# Side-chain swaps in a minibinder against a Mesorhizobium carbohydrate kinase

The binder covers a patch of this Mesorhizobium carbohydrate kinase made of an exposed strand, the loops around it and a neighbouring helix. The surface mixes hydrophobic and charged side chains with backbone groups available for hydrogen bonding.

Target sequence: MKSSRILAIGGAHIIRHGRITGSFTPGEFNPGVMREDVGGDAFNAARIVIRHGDSASLISVRGGDVVGETVSCAIAAEGISDLSVIFLDRKTPSRTVLLDSDHRLIAELDDTALYDLVFPKQMRRSKMREAVAQSDAILCDAAMPAAALEKLATLAAGKPLFAIAESSTRILRFANLLPELACLFMKREGAIVLSGDRGKSEIASIAEELRERGLACGIIMEDDGTTVGFDRKSLFSIRALDPAYSLAALAGATIVALMRGLPMREALSATSPAQEPGTHLPARKPAS

Starting binder, 64 residues: GERERLIRGIVQQPRAYDRLKAEQQATDVPTVLYSLERLRGKTAAELRAILAFFELYYALLAAR

Folding the sequences together gives this model.
């Protein structure tokens, strides 16, 4: 079986999860525990591609700081070919998520403005063009601003371009690119926002709207892990996945299966996080 | 002073890194960029941290 070369373009940054050990009291001292991971949908999908036996390259952006060192080491440790751009004089993107003792979201701080600032210029570099040309498929995420995504769609002409949109706000960055995508991986809330179907939450209605806007294939993950796939003619559901299974992990595994020639329904049914002896802990919900 | 020497050292590091990449024919490694104006706005402590950062990149390149 021939191995595919997947180019991931987008987010690779630090995610910090803070969990408060008691009741949350705004404006007061709240004892808790902080956990830090390397995340980003492009990074998380790329490492899943590697774990499924294909090759992955990553183009992201980061700073010349200690956080950037941590991200660099994580990329290297996964065996991902790191084609990123490092800006010595800038800070690496990060996100901080605060959870209450019941794991409910209190707040999220999104310090990722570097992507918006520098990604569009990277689309003009010869290294970007060469990386696209050397790949069998491209995967991008909503960390990239719409202007960069539009240029990527032009560069990727003639190759499958996959997209991951975990955020219900940032999914709109793909709104004018739907005909260019081989598949869009999204959460239910994002799909509702993208379709403009307020007050109607029927998956079939959402799929029809997105088809009319030119989306060839869509994958919608529900909160319980149930996954709905659609193409131009069909809509199908597959059984609930482990709730810890992330959208980026689903995308990475599905893309590998699709590039190996499986039809979409079979590709989605075959998804499992790769777990390699002695190198990684069992898969966890990735920080995005 | 010290800040000026540190900035000169930093500016030379991307060139040395690029030279080593070419000697090893390395194509799967990061690109390093900077703004001279923004470097001049850094403290000496920040500049020393940026210089130390290059030890990581040389080590990663050597491990390939």

All structures and binding outcomes here come from computation, and none has been measured. Each trial is compared with the reference, the best design so far. Among the residues named, those numbered up to 60 are the binder's, and those above 60 are the target's.

## Trial 1: Position 30

The first swap is proline 30 to lysine, in a loop where the proline rests against the target's Asp82 and Ile86. Predicted affinity is lower, so proline stays. The variant has no reliably modelled pose, leaving no contacts to interpret, but the rigid proline may help shape this loop.

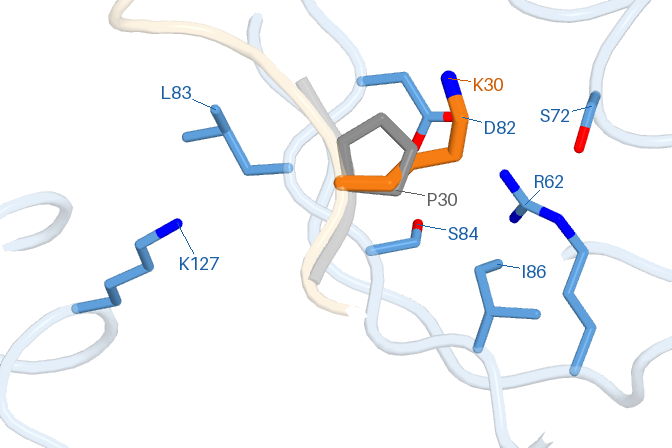
Proline 30 to lysine, with the old side chain gray, the new one orange and target residues, including Asp82 and Ile86, blue. Throughout, dashed lines are the polar contacts of just the one model drawn; the discussion ignores those that don't recur across predictions.

## Trial 2: Position 28

Aspartate 28 to threonine alters a loop residue that only grazes Ser81, Asp82 and Leu83. Predicted affinity is about the same, and the reference stands. Threonine settles against Ser81 and Leu83, contacts that seem to add little.

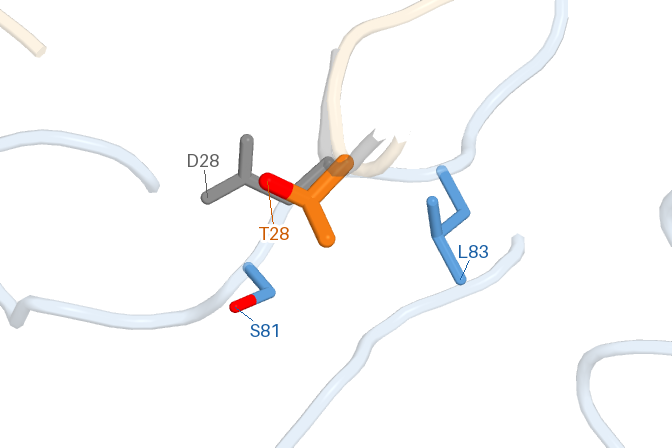
Aspartate 28 to threonine, beside the target's Ser81 and Leu83.

## Trial 3: Position 60

In the binder's third helix, leucine 60 to lysine replaces a side chain that scarcely reaches Ala76. Predicted affinity is higher, and the swap is kept. Lysine forms a salt bridge with Glu69 on the target helix, which probably outweighs a new approach between two positive residues, Lys21 and Lys127.

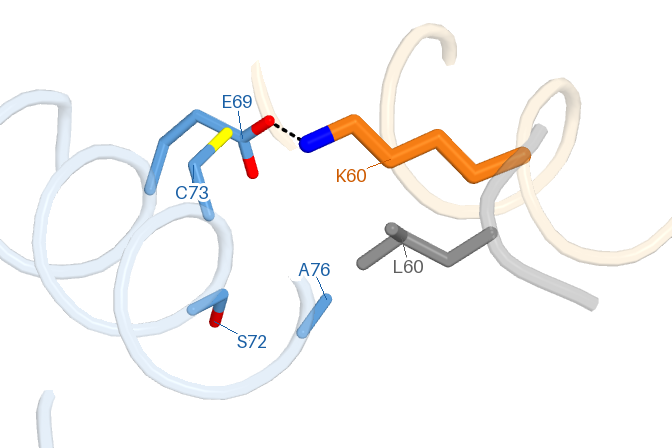
Leucine 60 to lysine, with the target's Glu69 and Ala76.

## Trial 4: Position 14

Next comes proline 14 to valine, in the first helix, where proline just brushes Leu88. The variant has much higher predicted affinity and becomes the reference. Valine makes equally little contact, so the interface offers no explanation. Because proline lacks the backbone hydrogen used in helical bonding, replacing it may steady the fold.

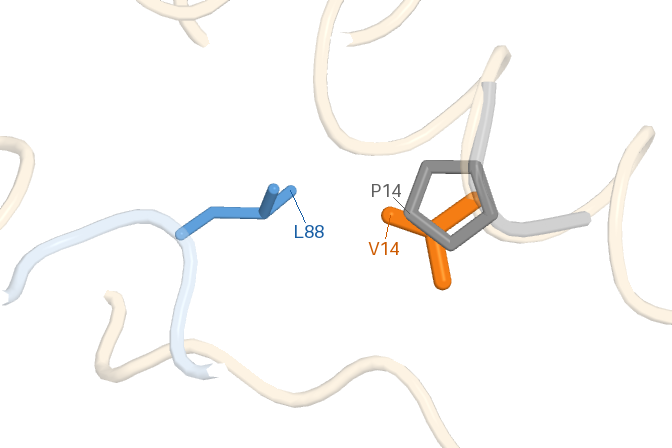
Proline 14 to valine, with the target's Leu88.

## Trial 5: Position 31

Threonine 31 to tyrosine changes the binder's strand. Threonine pairs its backbone with Ser84 and Ile86, touches Val85 and hydrogen-bonds to Lys127. Predicted affinity comes out lower, and threonine remains. Tyrosine preserves the pairing but merely leans on Lys127, while Val29 and Lys42 also lose hydrogen bonds to the target. The ring may be too bulky for this polar arrangement.

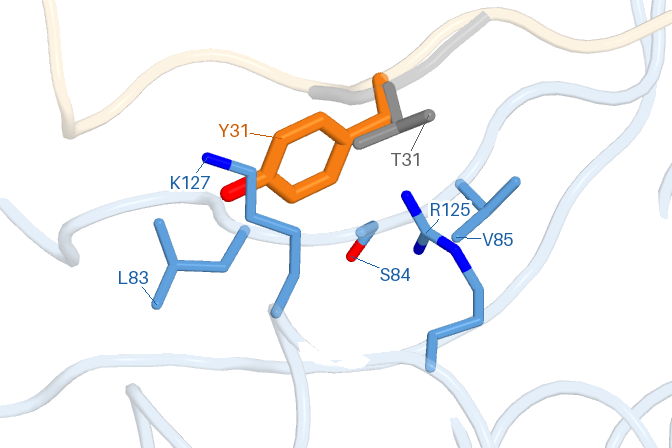
Threonine 31 to tyrosine, near the target's Ser84, Val85 and Lys127.

## Trial 6: Positions 29, 35 and 53

This trial combines valine 29 to tyrosine, serine 35 to arginine and phenylalanine 53 to serine. The first two sit in loops, their backbones bonding to Lys127 and Asp89 respectively. Phe53, in the third helix, covers Gly64, Asp65, Glu69 and Leu88.

Predicted affinity hardly moves, and none is kept. Tyr29 loses its bond, Arg35 retains its own, and Ser53 touches Asp65 and bonds to the Val66 backbone. Gains and losses may cancel.

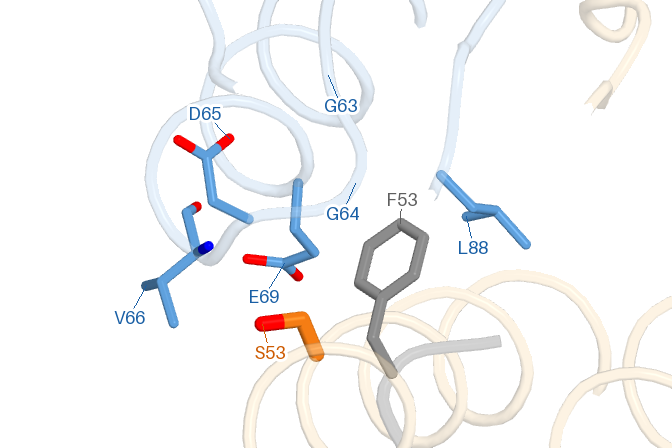
Phenylalanine 53 to serine, near the target's Asp65, Val66 and Glu69.

## Trial 7: Position 33

Leucine 33 to threonine replaces a strand residue that lies over Val85 and Phe87 and pairs its backbone with Ile86 and Leu88. With higher predicted affinity, this variant becomes the reference. Threonine retains the pairing and the Phe87 contact, while Tyr34 now touches Leu88 and Tyr57 bonds to Ser72. A more polar side chain may suit this spot better than leucine.

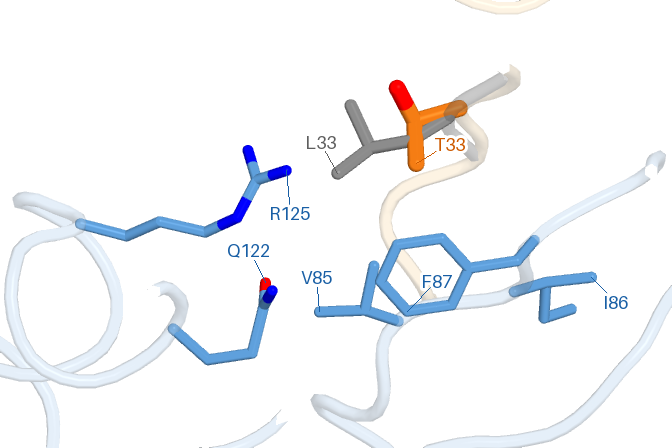
Leucine 33 to threonine, beside the target's Val85, Ile86 and Phe87.

## Trial 8: Positions 39, 53 and 60

The swaps are leucine 39 to valine, phenylalanine 53 to methionine and lysine 60 to glycine. Leu39, in the second helix, touches Asp89. Phe53 spans Gly64, Asp65, Glu69, Ile86 and Leu88, and Lys60 pairs with Glu69.

Together they give lower predicted affinity and are dropped. Val39 hardly reaches Asp89, Met53 lies against Val66 and Glu69, and Gly60 makes no lasting contact. The missing salt bridge is a plausible cause, though the trial does not isolate it.

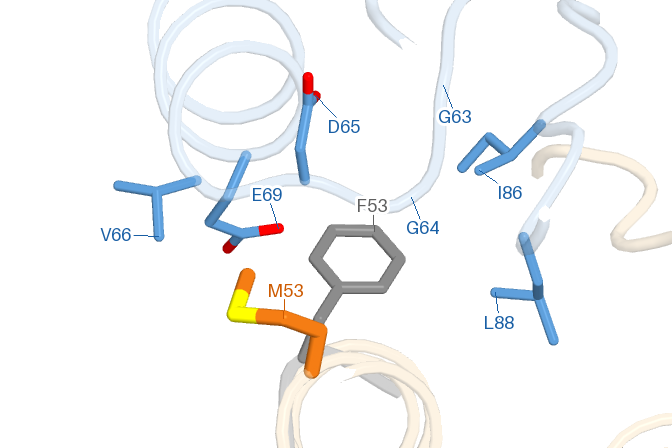
Phenylalanine 53 to methionine, with the target's Val66, Glu69 and Leu88.

## Trial 9: Positions 30, 53 and 57

Proline 30 to valine accompanies phenylalanine 53 to arginine and tyrosine 57 to glutamate. Pro30 touches Asp82 and Ile86, and Phe53 covers the same patch as before. Tyr57, one helical turn along, bonds to Arg62 and Ser72 and rests on Ile86.

Predicted affinity is essentially unchanged, so the reference holds. Val30 adds a backbone bond to Asp82, and Arg53 bonds to the Gly64 and Asp65 backbones and forms a salt bridge with Glu69. Glu57 brings its negative charge near that same glutamate, perhaps offsetting the gains.

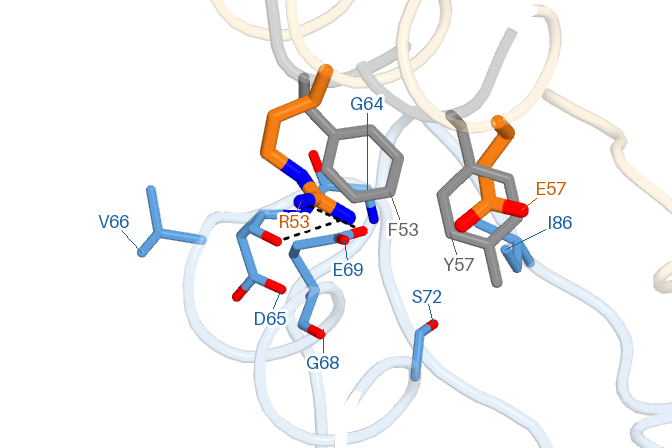
Phenylalanine 53 to arginine and tyrosine 57 to glutamate, with the target's Gly64, Asp65, Glu69 and Ile86.

## Trial 10: Positions 30, 53 and 54

Here proline 30 to arginine joins phenylalanine 53 to tyrosine and phenylalanine 54 to leucine. Pro30 contacts Asp82 and Ile86, and both phenylalanines reach Leu88 from the third helix.

Predicted affinity is much lower, and all three are discarded. Arg30 gains hydrogen bonds to Ser72 and Asp82 but lies close to Arg62. Tyr53 gives up Ile86 and Leu88, while Leu54 still touches Leu88. Repulsion between the arginines may contribute, consistent with the result for lysine at position 30.

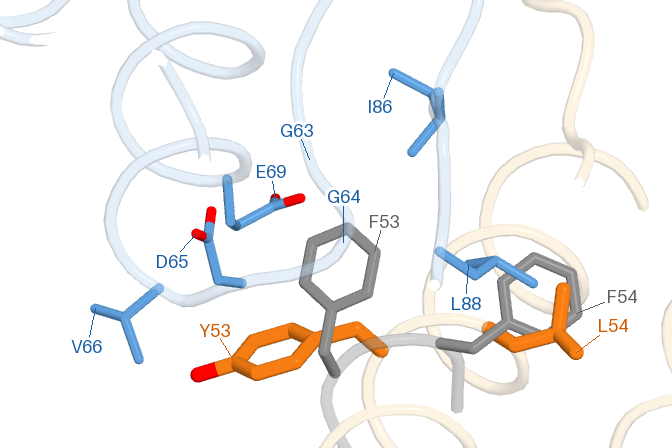
Phenylalanine 53 to tyrosine and phenylalanine 54 to leucine, with the target's Val66, Glu69 and Leu88.

## Trial 11: Position 50

Isoleucine 50 to glutamine changes a third-helix residue that sits against Leu88. The result is far lower predicted affinity, so isoleucine stays. Glutamine bonds to the Leu88 backbone, but Tyr34 loses contact with Leu88 and Phe53 with Glu69. A hydrogen bond appears to be a poor substitute for hydrophobic packing here.

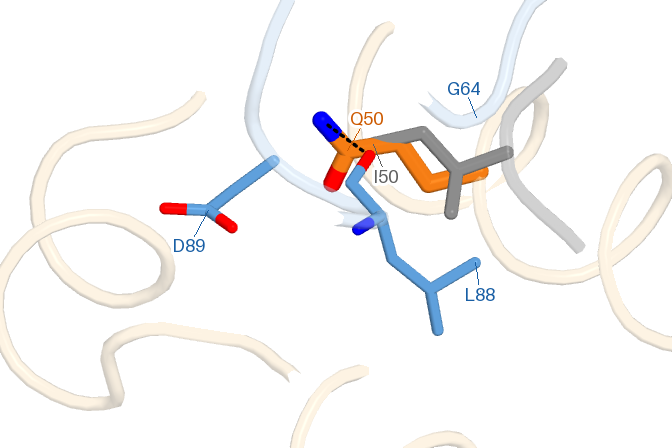
Isoleucine 50 to glutamine, near the target's Gly64, Leu88 and Asp89.

## Trial 12: Positions 35, 53 and 54

Serine 35 to asparagine comes with phenylalanine 53 to methionine and phenylalanine 54 to alanine. The serine backbone bonds to Asp89, and both rings touch Leu88, with Phe53 extending to Gly64 and Glu69.

Predicted affinity is higher, and all three enter the reference. Asn35 keeps the backbone bond, Met53 contacts Gly64, Val66 and Glu69, and Ala54 only skims Leu88. Elsewhere, Val29 gains a backbone bond with Asp82 and Leu56 meets Glu69. Removing bulk may let the helix seat better, but no single swap can take the credit.

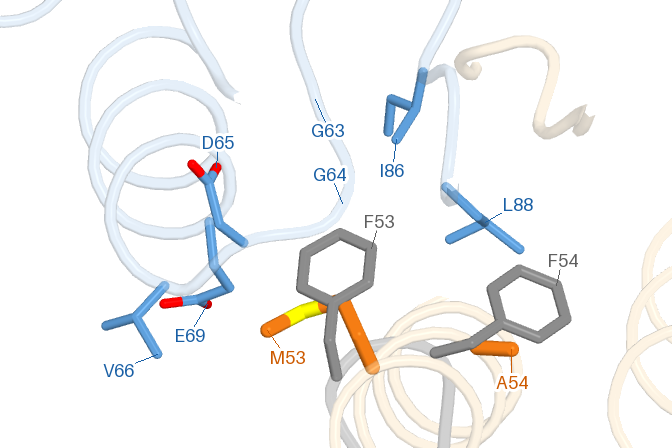
Phenylalanine 53 to methionine and phenylalanine 54 to alanine, with the target's Gly64, Val66, Glu69 and Leu88.

## Trial 13: Position 33

Threonine 33 to lysine revisits the strand, where threonine touches Phe87 and pairs with Ile86 and Leu88. There is little change in predicted affinity, and threonine is retained. Lysine keeps these contacts and adds Val85, but it approaches the positive Arg125, and Val29 loses its hydrogen bonds. The position seems to accept either polar side chain.

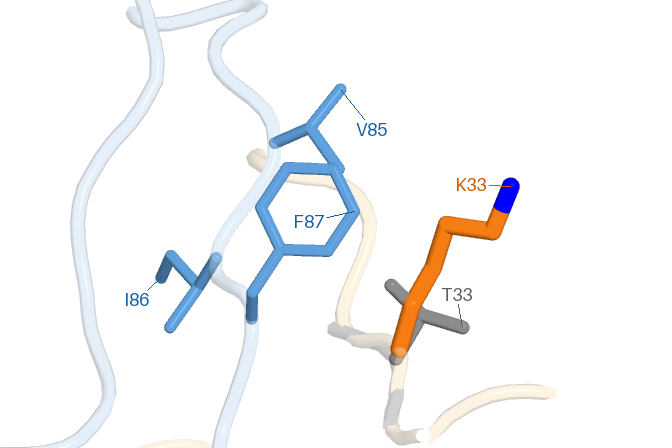
Threonine 33 to lysine, beside the target's Val85, Ile86 and Phe87.

## Trial 14: Positions 10, 30 and 42

The swaps are isoleucine 10 to tyrosine, proline 30 to histidine and lysine 42 to histidine. Ile10 grazes Leu88 from the first helix, Pro30 touches Asp82 and Ile86, and Lys42 bonds to the Asp89 backbone from a loop.

Predicted affinity is far lower, leaving the reference in place. No dependable pose emerges, so contacts cannot explain the drop. The change at position 30 is one suspect, since lysine alone there also leaves the pose uncertain.

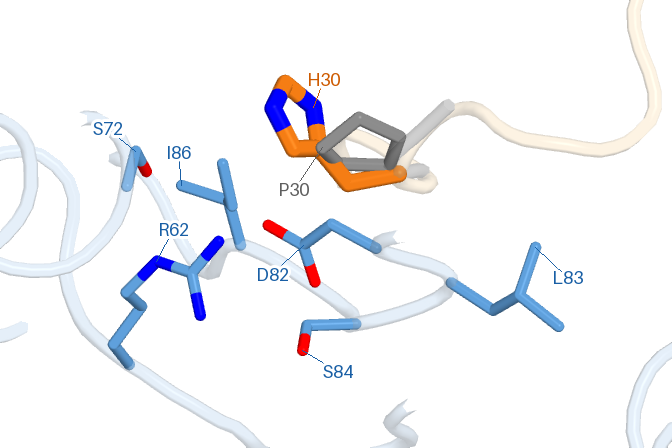
Proline 30 to histidine, with the target's Arg62, Asp82 and Ile86.

## Trial 15: Position 57

Tyrosine 57 to leucine replaces a side chain that bonds to Ser72 and lies against Ile86. Predicted affinity stays about level, and tyrosine remains. Leucine holds only the Ile86 contact, and Met53 leaves Val66, suggesting that the bond to Ser72 is dispensable.

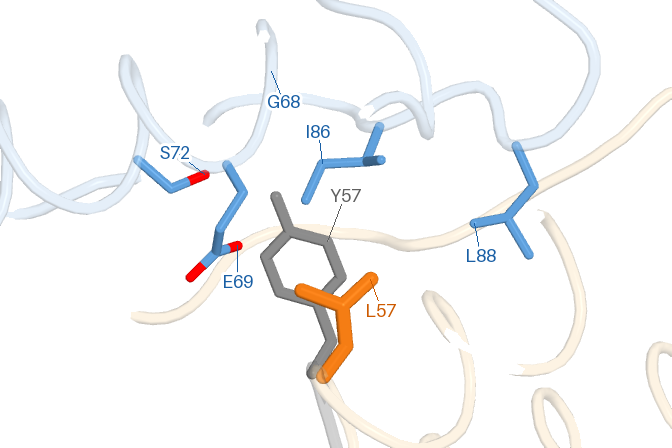
Tyrosine 57 to leucine, near the target's Ser72 and Ile86.

## What this target wants from a binder

The best design is the variant from trial 12, with much higher predicted affinity than the start and a confidently modelled interface. Its retained swaps give Val14, Thr33, Asn35, Met53, Ala54 and Lys60.

Final sequence: GERERLIRGIVQQVRAYDRLKAEQQATDVPTVTYNLERLRGKTAAELRAILAMAELYYAKLAAR

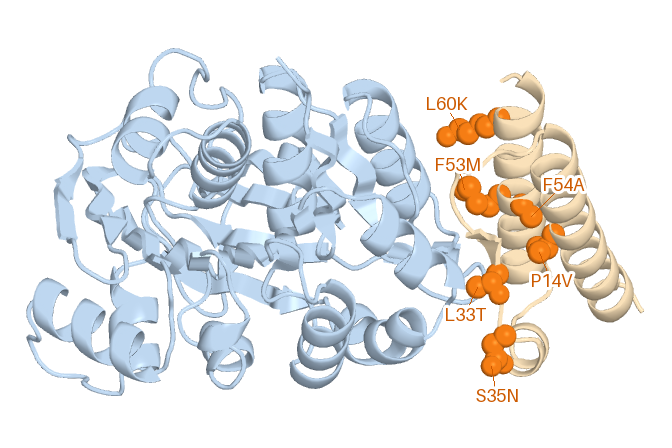
The final complex, with the target pale blue, the binder pale orange and side chains that differ from the start as orange spheres.

The predictions favor a binder strand paired with the target's Ser84, Ile86 and Leu88, with compact threonine at 31 and a polar residue at 33. They also favor hydrophobic isoleucine at 50 against Leu88, a positive charge at 60 facing Glu69, and valine over proline at 14. Asn35, Arg38, Leu39 and Lys42 gather around Asp89, although their separate contributions are untested. Positions 53, 54 and 57 appear not to need aromatic rings.

The same predictions argue against a bulky ring at 31, polar glutamine at 50 and a positive side chain at 30, near the target's Arg62.